# Nanobody designs against a Caulobacterales DUF6894 domain-containing protein

Target, DUF6894 domain-containing protein: MRYFFQLSDGHVLTDDEGEVFDNLDSAKVEAARIAGEWLRDNADEFAHEGTLLVEVLDERRAVLATVAVEANAPTGTVH

Starting nanobody (both chains numbered sequentially): QVQLQESGGGLVQAGGSLRLSCAASGNTDGTRYMGWYRQAPGKEREFVAAILGGRLTRYADSVKGRFTISRDNAKNTVYLQMNSLKPEDTAVYYCASGDPDYWGQGTQVTVSS

Binding was never measured; all structures and outcomes below are computational predictions.

## Design 1

R32Y and M34I were introduced in CDR1. R32 had formed a salt bridge with target E37 and a backbone hydrogen bond to D41; M34 had no stable contact. Our model suggested that the pair enhanced recognition of the target, and this design became the parent. Y32 kept the hydrogen bond and lay against target E37, R40 and D41, while binder D99 shifted its hydrogen bonding from E45 to D41 and D44. Broader aromatic packing may have helped, but the substitutions were not separated.

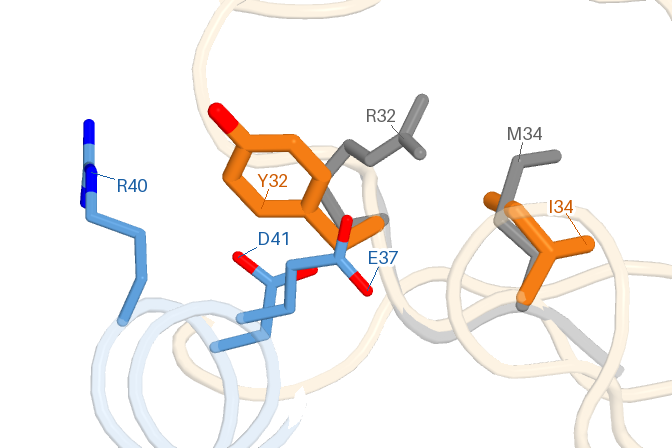
R32Y and M34I near target E37, R40 and D41, with old side chains gray, new ones orange and target residues blue. Throughout, dashed lines are the polar contacts of just the one model drawn; the description keeps to bonds found in a majority of the models.

## Design 2

T31N, L56R and G98S were combined. L56, in CDR2, had rested against target L7, L13, T14 and I34, while T31 grazed D41 and G98 grazed D41 and N42. The model indicated a greatly weakened interface, and the parent was retained. No reliable binding mode emerged. A charge in the largely hydrophobic site of L56 was a plausible cause.

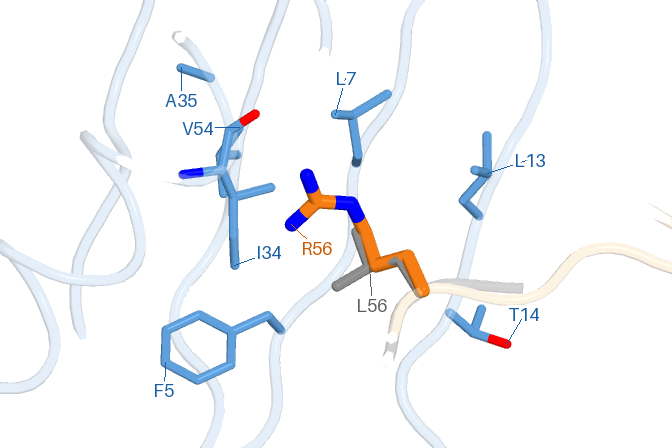
L56R laid onto the parent's pose, near target L7, L13, T14 and I34.

## Design 3

Y33L, T57L and R58K were tested together. Y33 had contacted target W38, D41 and N42, T57 had paired with the T14 backbone, and R58 had hydrogen-bonded to H11 and leaned on L13. This binder was predicted to underperform the parent by far. It could not be placed with confidence. Losing the aromatic ring or arginine's flat guanidinium group may have contributed.

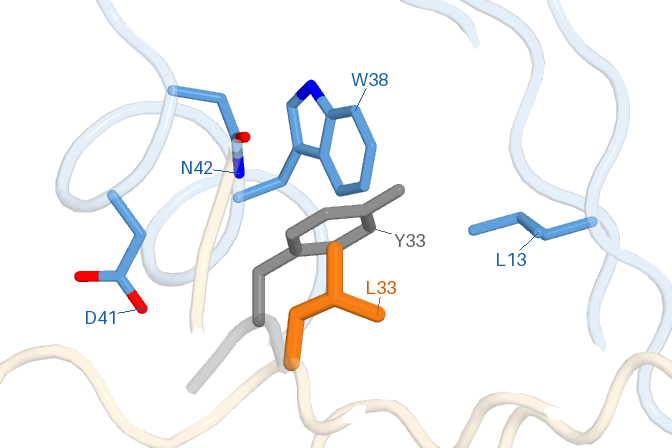
Y33L beside target L13, W38, D41 and N42.

## Design 4

D101R reversed the charge of a CDR3 residue with no persistent target contact. By prediction, it probably left the binder binding more tightly, and it was carried forward. R101 made no stable contact either, and binder D99 lost its packing on target N42, so the contacts did not explain the gain. A more positive charge may have suited the acidic target at long range.

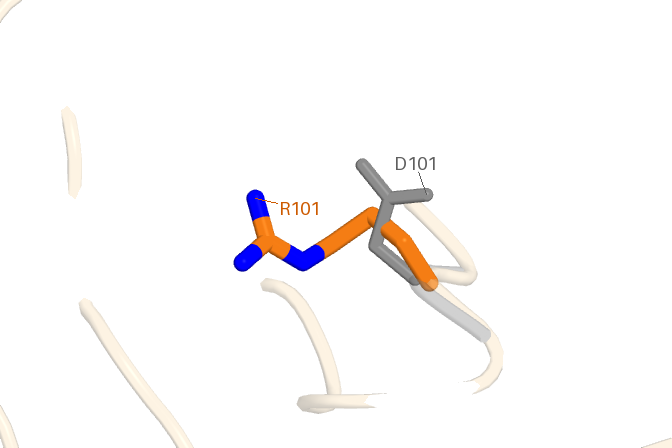
D101R, with no target residue close enough to be drawn.

## Design 5

R55K, L56D and R58E altered CDR2. R55 had formed salt bridges with target E19 and E30 and touched F5 and D15; L56 had occupied the L7, L13 and I34 patch; R58 had engaged H11 and L13. Our model suggested that the set severely hindered recognition, and it was dropped. The binder's position was unresolved. New carboxylates were probably ill suited to a hydrophobic patch bordered by acidic residues.

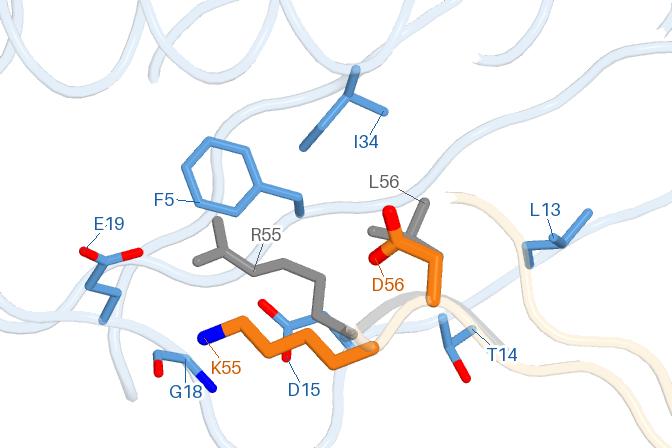
L56D and R55K laid onto the parent's pose, near target F5, L13, D15, E19 and I34.

## Design 6

L56K alone replaced the leucine touching target L7, L13, T14, D15 and I34. According to the model, the interface was much weaker, and the parent stood. No dependable complex was obtained. Together with the arginine and aspartate variants, this suggested that the site disfavored charge of either sign, despite the neighboring target D15.

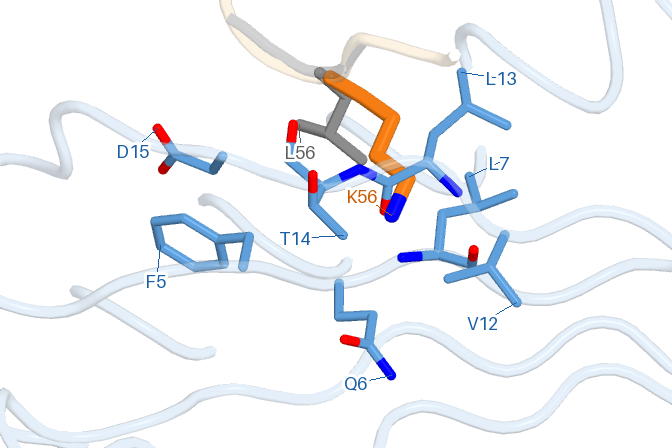
L56K laid onto the parent's pose, near target F5, L7, L13, T14 and D15.

## Design 7

G30S, G54D and P100N changed one residue in each CDR. G30 had brushed target D41; G54 and P100 had no lasting contacts. This binder was predicted to outbind the parent and replaced it. The new residues added no contacts, but binder D99 exchanged its backbone bond to target D41 for hydrogen bonds to N42 and A43, and again packed on N42. Removing the adjacent proline may have let CDR3 settle differently.

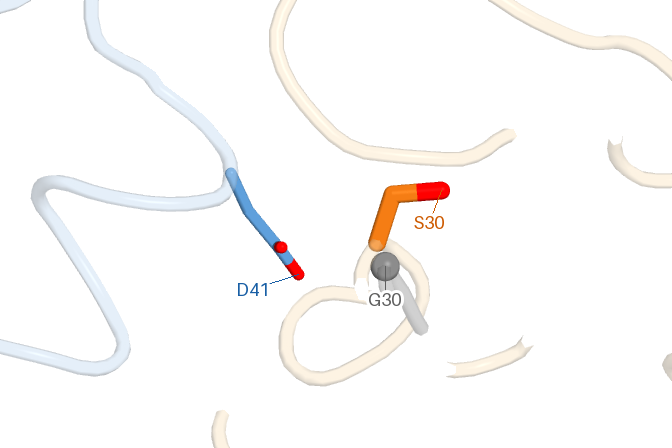
G30S beside target D41.

## Design 8

Y33L, L56I and R58N were combined. Y33 had lain against target W38 and D41, L56 against Q6, L7, L13, D15 and I34, and R58 against H11 and L13. The prediction was for far looser binding, so the set was discarded. No convincing pose was found. Isoleucine preserved hydrophobicity at position 56, so its different branching or either accompanying substitution could have been responsible.

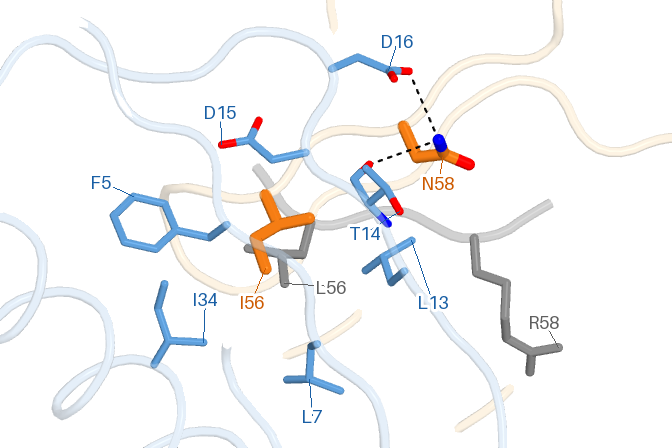
L56I and R58N, with target residues including L7, L13, D15 and I34.

## Design 9

S30G, D99Y and N100P were introduced. D99 had hydrogen-bonded along target residues N42 to E45, S30 had skimmed D41, and N100 had no regular contact. Our model suggested that recognition was strongly hindered, and the parent was kept. Y99 packed on target D44 and bonded to the D41 backbone, but the earlier network was gone. Aspartate may have been better shaped to accept backbone hydrogen bonds, although the restored proline could also have mattered.

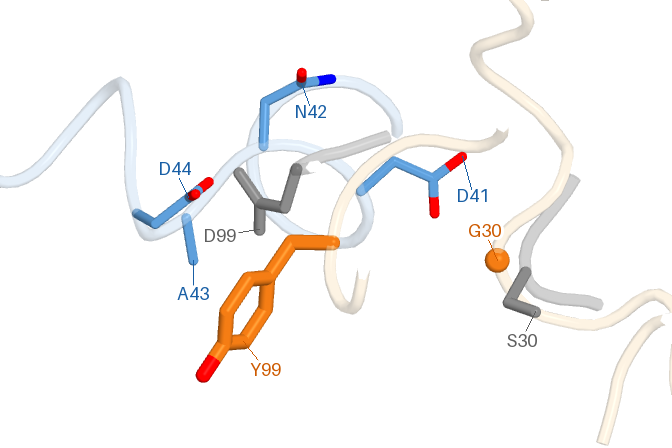
D99Y and S30G near target D41 to D44, with the old binder laid onto the new pose.

## Design 10

Y32G and Y33M replaced the CDR1 tyrosines, which together had covered target E37, W38, R40 and D41. The model showed a sharply weakened interface, and neither was adopted. Both positions kept their backbone bonds to D41, but their packing on this helix vanished; M33 touched target L13 instead, and binder R55 lost F5. Backbone bonding alone was apparently insufficient.

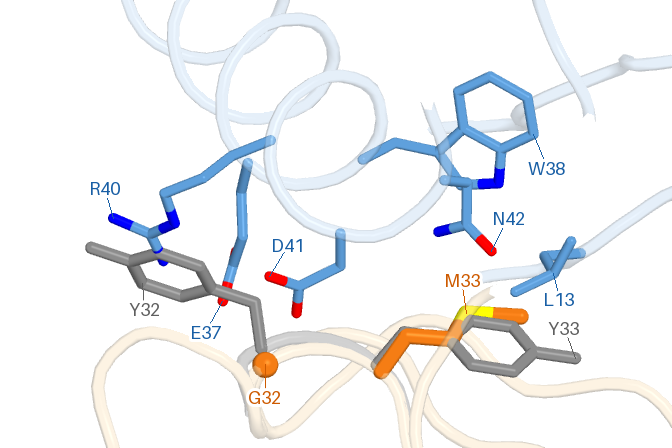
Y33M and Y32G near target L13, E37, W38, R40 and D41.

## Design 11

G53L enlarged a CDR2 residue that had only just reached target E37. The resulting binder underperformed the parent in the prediction and was set aside. L53 packed on E37, and binder Y33 gained contact with target L13, so lost contacts did not account for the decline. Leucine may have strained a turn suited to glycine or shielded the carboxylate from water.

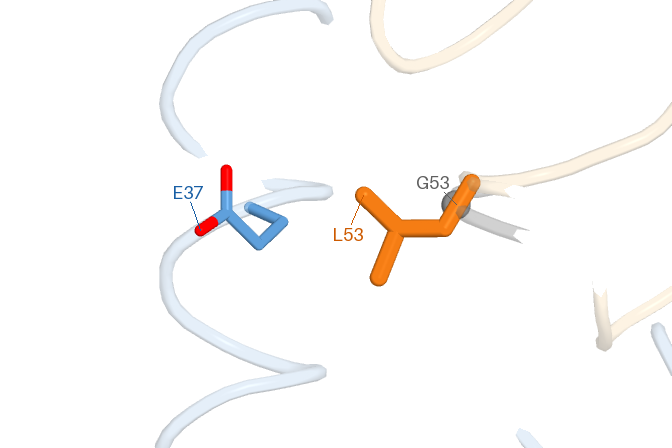
G53L beside target E37.

## Design 12

R55P and D99Y were paired. R55 had bridged target E19 and E30, and D99 had bonded to the N42 to E45 segment. As modelled, they probably left the binder binding much less tightly, and the parent remained. The pose was uncertain. Polar anchors had been removed from both CDR2 and CDR3, and either loss might have sufficed.

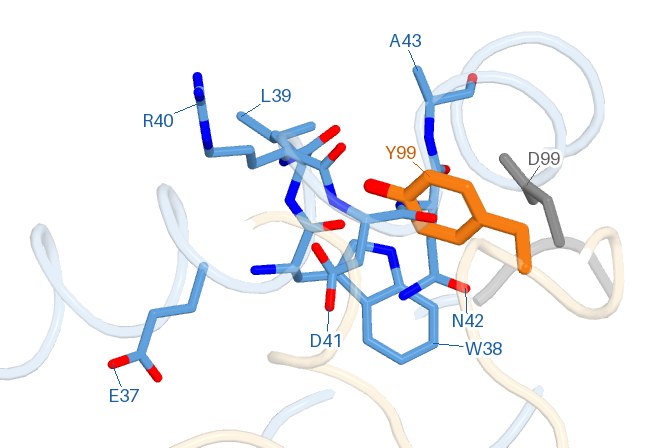
D99Y laid onto the parent's pose, near target residues E37 to A43.

## Design 13

R55S alone shortened the side chain that had contacted target F5, D15, E19 and E30. Our model suggested that it greatly hindered recognition, and it was not retained. The binder had no trustworthy placement. Serine presumably lacked the reach and positive charge needed for this acidic cluster.

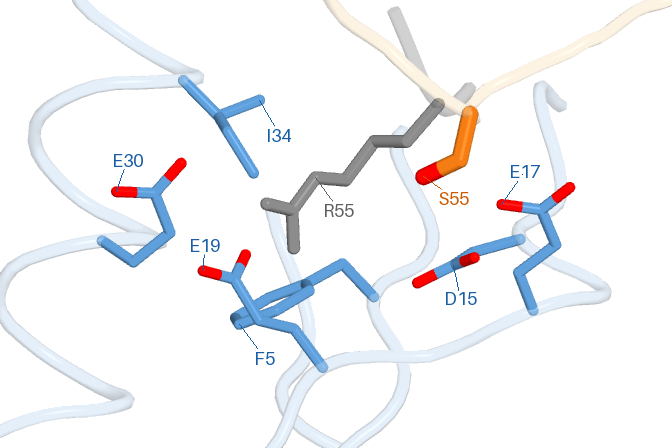
R55S near target F5, D15, E19 and E30.

## Design 14

Y32R restored the starting residue where tyrosine had packed on target E37, R40 and D41. The model left the interface about as strong as before, and the parent was unchanged. R32 regained the E37 salt bridge and kept the D41 backbone bond, while binder R55 lost packing on target F5 and E30. Charge pairing seemingly offset the lost packing, cautioning against crediting design 1 to tyrosine alone.

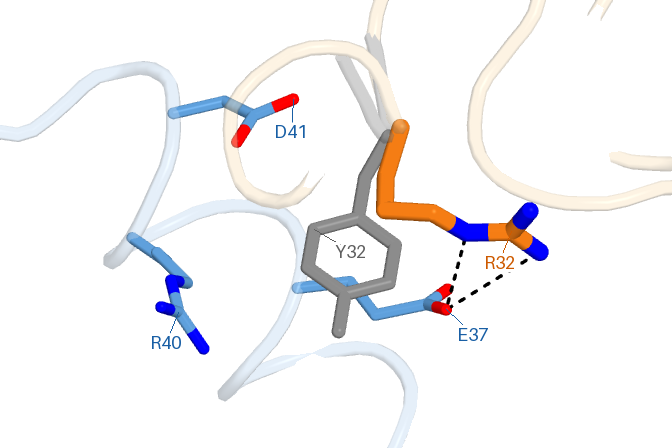
Y32R near target E37, R40 and D41.

## Design 15

S30G alone reverted the serine in marginal contact with target D41. This binder was predicted to roughly match the parent, which was kept. G30 touched D41 just as lightly. The gain in design 7 therefore probably came from G54D, P100N or both, and the loss in design 9 from its CDR3 substitutions.

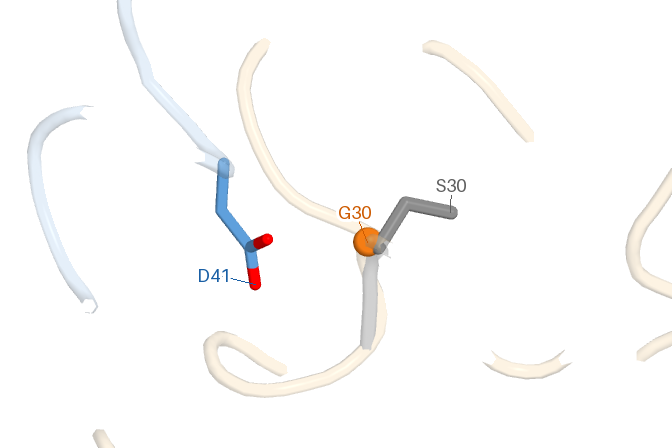
S30G beside target D41.

## Design 16

Y33H and D99N were combined. Y33 had packed on target W38 and D41; D99 had hydrogen-bonded along N42 to E45, despite lying near the like charge of D44. Binding was predicted to be far weaker, and the pair was not adopted. H33 kept only its backbone bond to D41, and N99 only packing on N42. Binder Y32 and L52 lost target R40 and E37, respectively, while L56 gained F5. The lost packing and hydrogen bonds probably outweighed any relief of repulsion.

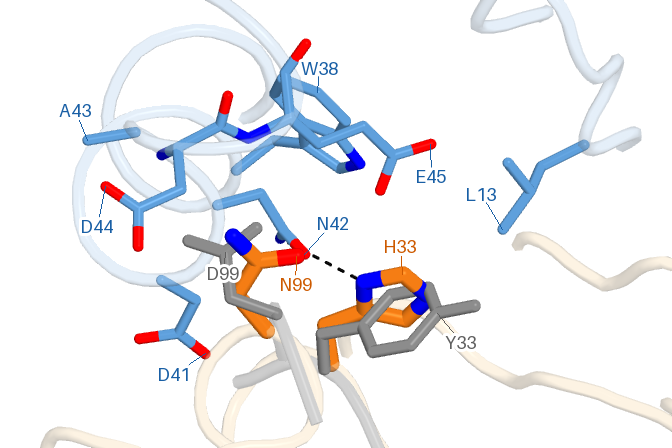
D99N and Y33H near target L13, W38 and D41 to E45.

## Final design and target preferences

Design 7 was the best overall, carrying G30S, R32Y, M34I, G54D, P100N and D101R. It was predicted to bind far better than the starting nanobody, with a confidently modelled interface.

Final sequence: QVQLQESGGGLVQAGGSLRLSCAASGNTDSTYYIGWYRQAPGKEREFVAAILGDRLTRYADSVKGRFTISRDNAKNTVYLQMNSLKPEDTAVYYCASGDNRYWGQGTQVTVSS

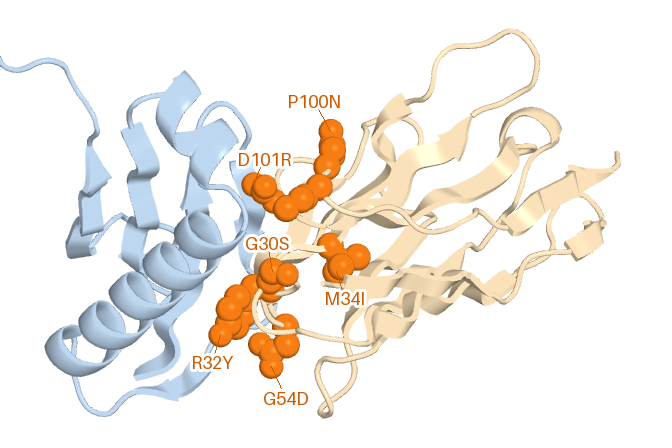
The final complex, with the target pale blue, the binder pale orange and side chains differing from the start as orange spheres.

The predictions favored a long, basic R55 against target E19 and E30, and a hydrophobic L56 against L7, L13 and I34; single substitutions supported both. Along the target helix, they favored an aromatic Y33 on W38 and D41, with either tyrosine or arginine at binder position 32 and a compact glycine at 53. Binder D99 supplied hydrogen bonds along target N42 to E45, and R58 engaged H11 and L13, although positions 33, 58 and 99 were changed only in combinations. Binder L52, never varied, packed on target E37 and W38, and T57 paired with the T14 backbone.

The predictions favored keeping these anchors while varying peripheral positions, such as 100 and 101. They disfavored charge at binder position 56, a short neutral residue at 55, bulk at 53 and the removal of both CDR1 tyrosines.